# Reshaping a nanobody interface on an SRPBCC family protein

The target was an SRPBCC family protein from Gammaproteobacteria, and the sequence used may represent just one of its domains. The site combined helical and loop surfaces with the target's C-terminal end.

Target sequence: MVTIEHAFLIPAEINNVFTYLANPANDAGWQLSCKHSELLDSTPRVGSKYEIGFSFIGREMSFKGEITHLVPNELYAFKVVEGPFHYTGTYRFKPHPEGTWIEWVFEAEPGSFFGVLPPALLEKM

Starting nanobody: QVQLVESGGGLVQAGDSLRLSCAASGRTSIILQMAWFRQAPGKEREFVAAILEVLNIDYYADSVRGRFTISKDNAKNTVNLRMNSLKSEDTAIYYCAAAKKILLVSYYDKELYDYWGQGTQVTVSS

Residues are numbered sequentially along each chain, without an antibody numbering scheme. All structures and binding outcomes here were computed, and none was tested by experiment.

In the starting model, the nanobody's CDR2 lay against target P11, A12, N16 and Y20. CDR3 covered the target's stretch from A28 to C34 and reached E123, K124 and M125, while CDR1 touched target G29. Each mutant was built on the best design so far and compared with it.

## CDR3 and position 54 of CDR2

The first mutation, L103->E, replaced a CDR3 leucine that only grazed target L32. It was predicted to weaken binding greatly and was discarded. The mutant could not be placed on the target with any confidence. So faint an original contact does not explain this, though the leucine may have supported the loop's shape, or a charge may have been costly there.

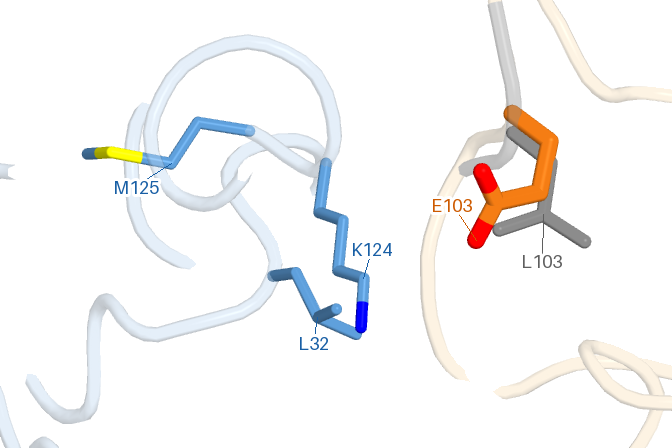
Nanobody L103->E near target L32, K124 and M125, with the old side chain in gray, the new one in orange and target residues in blue. Dashes in these pictures mark polar contacts in a single prediction; the text counts only contacts that most of the models share.

In CDR2, V54->S exchanged a valine resting against target Y20 for a small polar residue. Predicted binding was essentially unchanged, and valine stayed. Serine hardly reached the tyrosine, which suggests that this contact had contributed little.

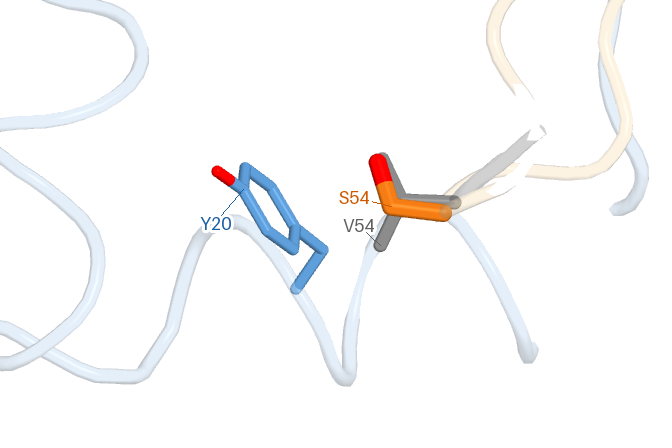
Nanobody V54->S beside target Y20.

S106->P altered a CDR3 serine that hydrogen-bonded to the backbone of target E123 and K124. The mutant scored level with the starting design and was not adopted. Proline, which cannot donate a hydrogen bond, merely brushed target K124 and M125. Bonds to a chain end may be worth little because such ends are often mobile.

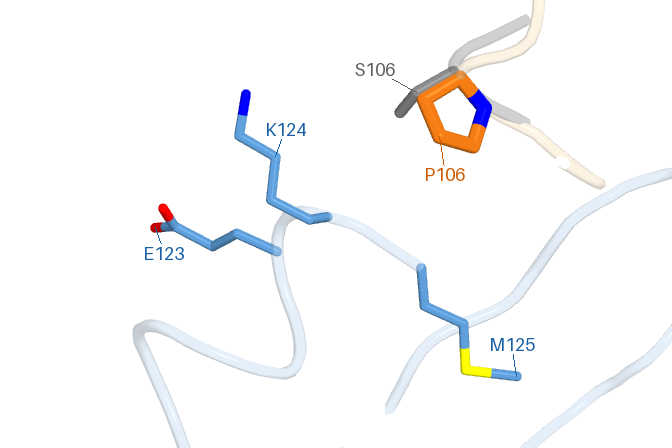
Nanobody S106->P with target E123, K124 and M125.

## Position 105 in CDR3

V105->E put an acidic side chain where valine had leaned on target M125. This was predicted to strengthen binding, and the mutant became the best design so far. The glutamate hydrogen-bonded to target H6 and lay against both H6 and F8, on a strand. Its length and polar tip probably allowed it to use a partner that valine could not.

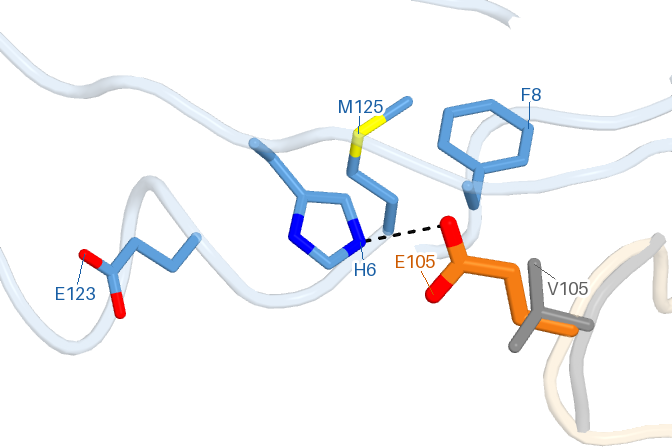
Nanobody V105->E with target H6, F8, E123 and M125.

E105->H then replaced that glutamate, with its contacts to target H6 and F8, by histidine. The mutant scored far below the best design so far, so glutamate remained.

Histidine still touched target F8 but left H6 for M125, where it packed and made a backbone-to-backbone hydrogen bond. Nanobody L104 also met target M125, and nanobody S106 bonded to the backbone of target K124 and M125. Meanwhile, nanobody Y59 lost target P11, and L104 lost target W30. The loop seemed to have shifted toward the chain end, where new contacts were poor compensation.

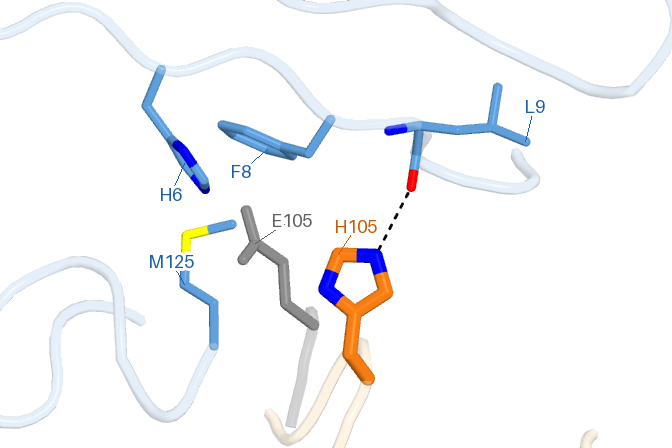
Nanobody E105->H with target H6, F8, L9 and M125.

## CDR2 and position 101 of CDR3

V54->L enlarged the valine that lay on target Y20. It made no appreciable difference to predicted binding, and valine was again retained. Leucine sat against the same ring. Together with the serine result, this implied that position 54 was fairly indifferent to size and polarity.

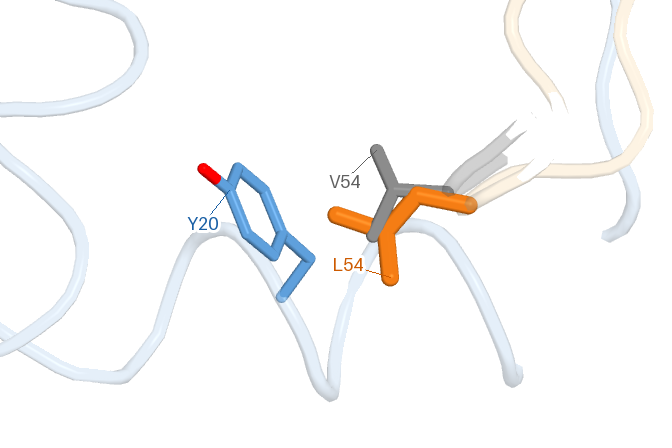
Nanobody V54->L beside target Y20.

The double mutant L55->P/K101->L changed two loops. In CDR2, L55 had contacted target N16 and Y20. In CDR3, K101 had hydrogen-bonded to the backbone of target A28, Q31 and C34 while lying along target Q31 and L32.

The pair was predicted to weaken binding severely and was dropped. No reliable bound arrangement emerged. Leucine lacks the amino group with which lysine can bond to several backbone carbonyls, and proline could have distorted CDR2. Either might have been responsible, since neither was tried alone.

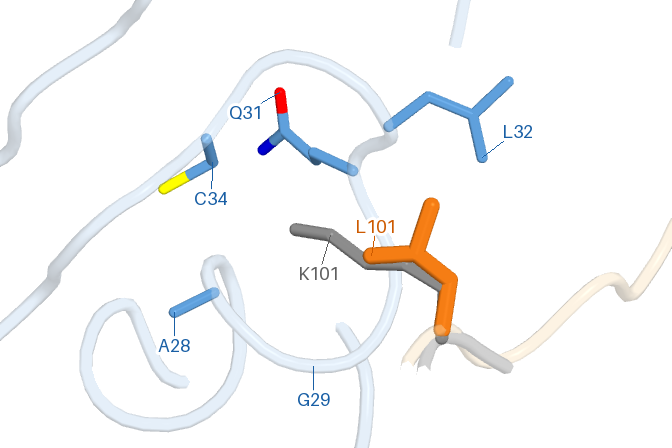
Nanobody K101->L, laid onto the earlier design's pose, with target A28, G29, Q31, L32 and C34.

I57->L swapped the CDR2 isoleucine resting on target P11 and A12 for its isomer. The mutant scored far below the best design so far and was set aside. Leucine touched the same residues, although nanobody E105 no longer packed against target H6. These contacts hardly account for so large a drop. Isoleucine branches closer to the backbone, and that shape may have mattered for seating the loop.

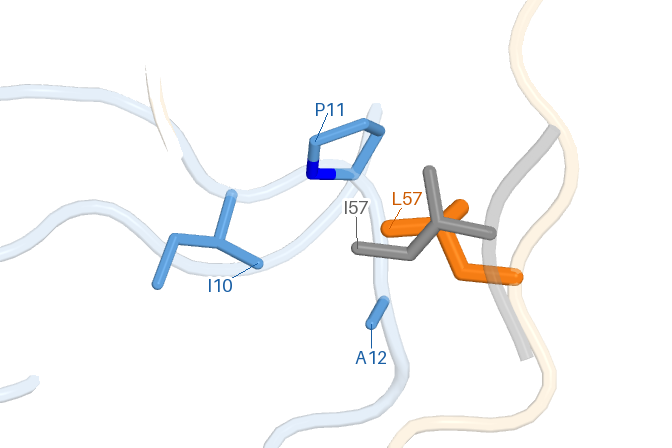
Nanobody I57->L with target I10, P11 and A12.

L52->V/D58->R changed two CDR2 residues, neither of which had a consistent contact with the target. Together they were predicted to strengthen binding greatly, and both were carried forward.

V52 still made no lasting contact, R58 only skimmed target P11, and nanobody K101 gained packing against target G29. That is too little to explain the gain. The smaller side chain or the reversed charge may have changed how CDR2 was supported, but neither mutation can be credited separately.

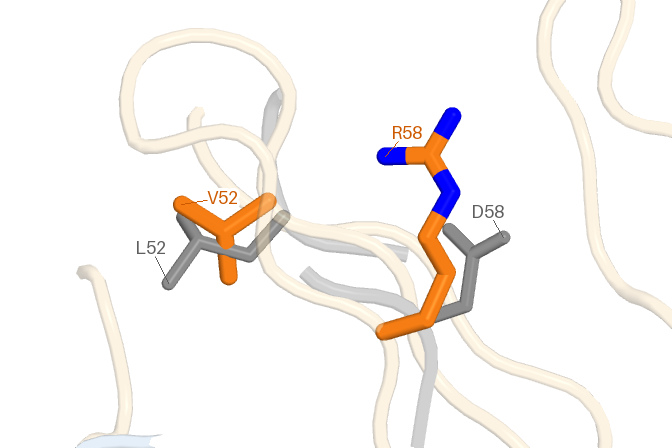
Nanobody L52->V/D58->R, with no target residue near enough to be drawn.

## CDR3 and its neighboring loops

D109->I removed a negative charge from CDR3. The aspartate had formed a salt bridge with target K124 in the starting model, but by now had no regular partner on the target. The mutant scored about the same as the best design so far, and aspartate was kept. Isoleucine also stayed clear of the target, consistent with a position that now lay outside the interface.

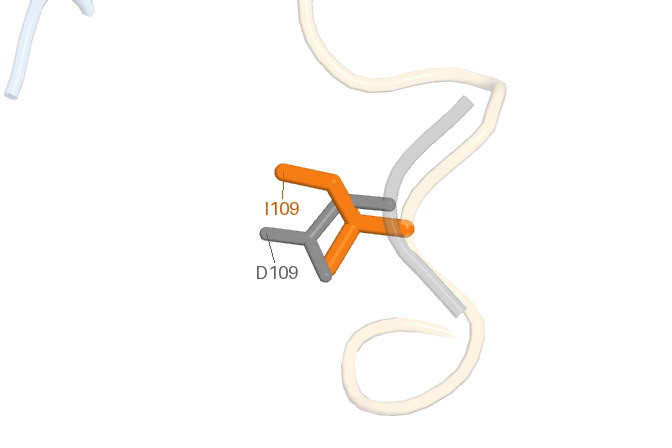
Nanobody D109->I, with no target residue close enough to appear.

I102->F enlarged a CDR3 residue that sat against target Y20 and W30 and shared a backbone hydrogen bond with target G29. A large weakening of binding was predicted, so isoleucine stayed.

Phenylalanine preserved the backbone bond and the contact with target W30, but touched target I10 in place of Y20. Nanobody E105 also lost its packing on target H6. The rigid ring probably fitted this space poorly and nudged the rest of the loop.

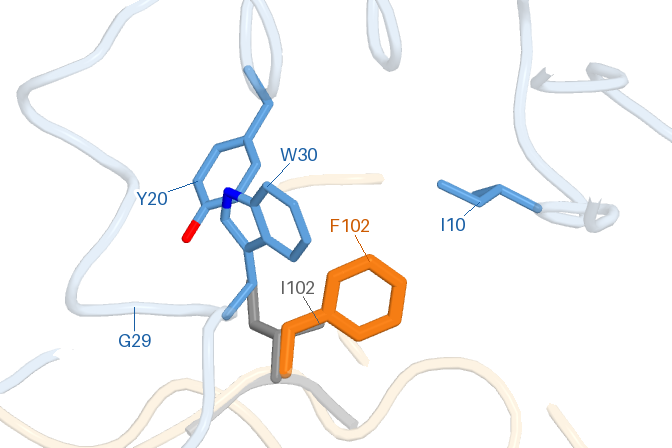
Nanobody I102->F with target I10, Y20, G29 and W30.

L55->V/E105->K shortened the leucine on target N16 and Y20 and reversed the charge of the residue engaging target H6 and F8. This mutant scored below the best design so far, and neither mutation was kept.

V55 retained the leucine's partners and added target V17. K105 still hydrogen-bonded to target H6 and touched F8, but no longer packed on H6, while nanobody I57 lost target A12. Either mutation could have loosened the fit. Keeping a hydrogen bond to the histidine was evidently not enough to preserve predicted binding.

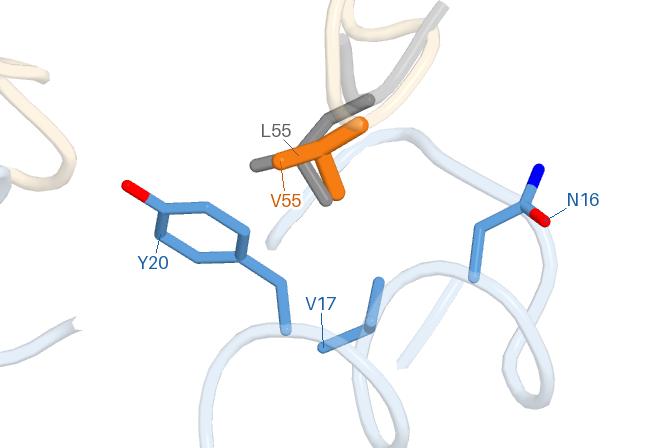
Nanobody L55->V with target N16, V17 and Y20.

In CDR1, L32->Q made a polar residue of the leucine touching target G29. Predicted binding held steady, and the mutation was not taken up. Glutamine gave up that contact and just grazed target Y20, so the leucine's packing had probably been peripheral.

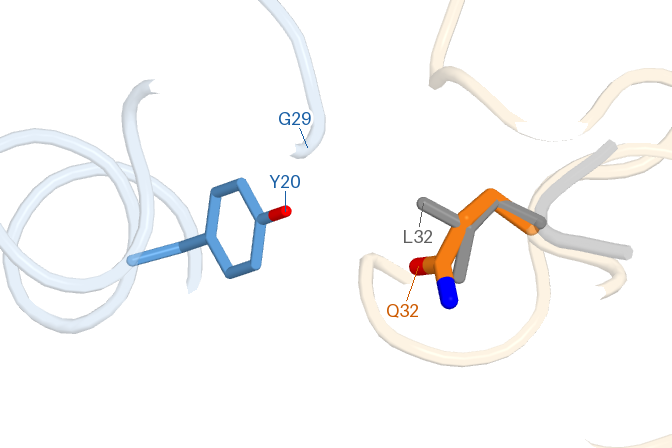
Nanobody L32->Q with target Y20 and G29.

L104->F introduced an aromatic ring in CDR3, where leucine now lay against target I10 and W30. The mutant scored above the best design so far and took its place.

Phenylalanine kept both partners and also reached target F8 and L21, although nanobody I102 lost its contact with target W30. The ring apparently filled a hydrophobic patch spanning strand, helix and loop more completely than leucine had. The same side chain had fared badly at position 102, a reminder that the value of added bulk depends on the space available.

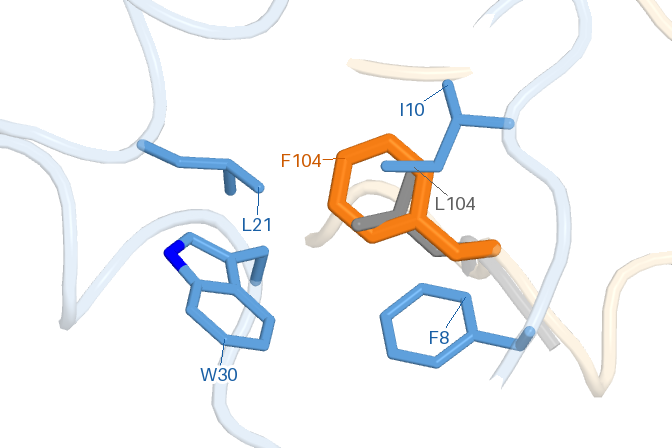
Nanobody L104->F with target F8, I10, L21 and W30.

## Position 57 in CDR2

I57->P placed proline where isoleucine contacted target P11 and A12. The change was predicted to weaken binding sharply and was rejected.

Proline retained only target P11. Nanobody L55 gained target V17 and I102 regained target W30, but K101 lost its packing on target G29 and Q31. Changes that far away suggest that the constrained backbone or the altered side-chain shape had shifted the whole nanobody.

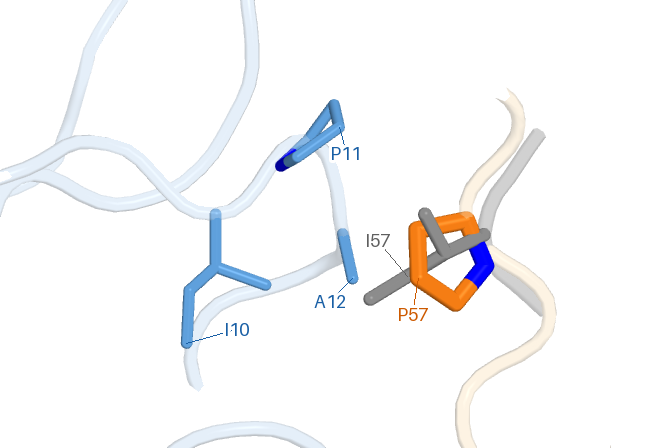
Nanobody I57->P with target I10, P11 and A12.

I57->W replaced the same isoleucine, still on target P11 and A12, with tryptophan. It scored far below the best design so far, leaving isoleucine in place.

Tryptophan left target P11, spread across target I10, A12, N16, V17 and Y20, and hydrogen-bonded to N16. Nanobody F104 gained target Y20, but L55 lost target N16, and K101 lost its packing on target G29 and Q31. The large ring seemed to win its contacts at the expense of others. With leucine and proline also disfavored, this position probably required isoleucine's particular shape.

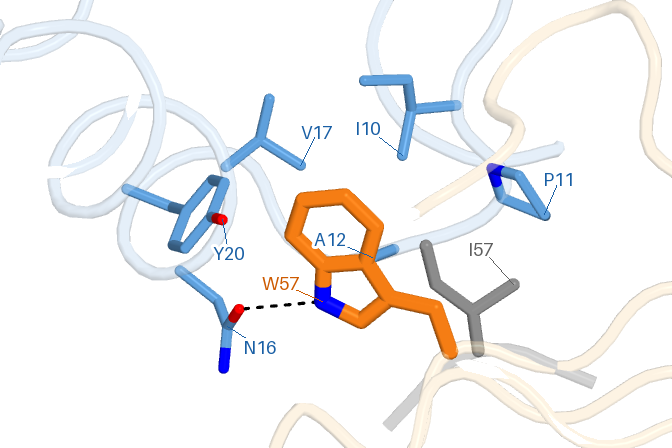
Nanobody I57->W with target I10, P11, A12, N16, V17 and Y20.

## The interface as a whole

The best design overall carried L52->V/D58->R/L104->F/V105->E. It scored far above the starting nanobody, and its interface was predicted with confidence.

Final nanobody: QVQLVESGGGLVQAGDSLRLSCAASGRTSIILQMAWFRQAPGKEREFVAAIVEVLNIRYYADSVRGRFTISKDNAKNTVNLRMNSLKSEDTAIYYCAAAKKILFESYYDKELYDYWGQGTQVTVSS

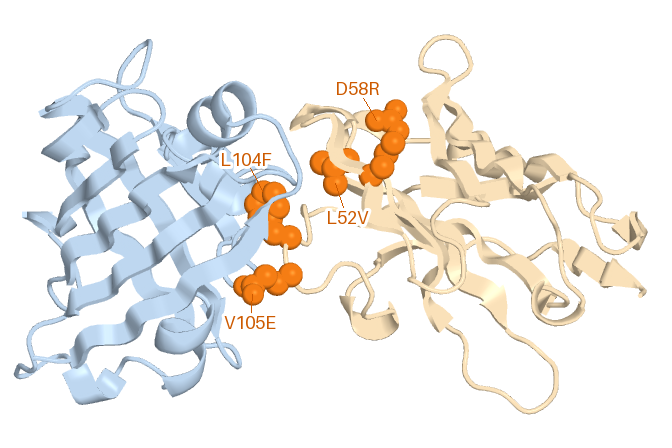
The final complex, with the target in pale blue, the nanobody in pale orange and the side chains that differ from the start as orange spheres.

In CDR3, the predictions favored an aromatic residue at 104 against target F8, I10, L21 and W30, and glutamate at 105 against target H6 and F8. They preferred isoleucine at 102, touching target Y20 and bonding through its backbone to target G29. Nanobody K101 supplied hydrogen bonds to the backbone of target A28, Q31 and C34, though its importance was never tested alone.

In CDR2, they favored isoleucine at 57 on target P11 and A12, along with V52 and R58 as a pair. Nanobody L55 lay on target N16 and Y20, and Y59 on target P11. Nanobody positions 32, 54, 106 and 109 tolerated the substitutions tried, and contacts with the target's C-terminal end appeared dispensable.

The predictions argued against glutamate at nanobody position 103, phenylalanine at 102, histidine at 105, and leucine, proline or tryptophan at 57, as well as both double mutants involving position 55. Overall, they favored filling the target's hydrophobic patch and engaging its H6 while preserving the fit of both nanobody loops.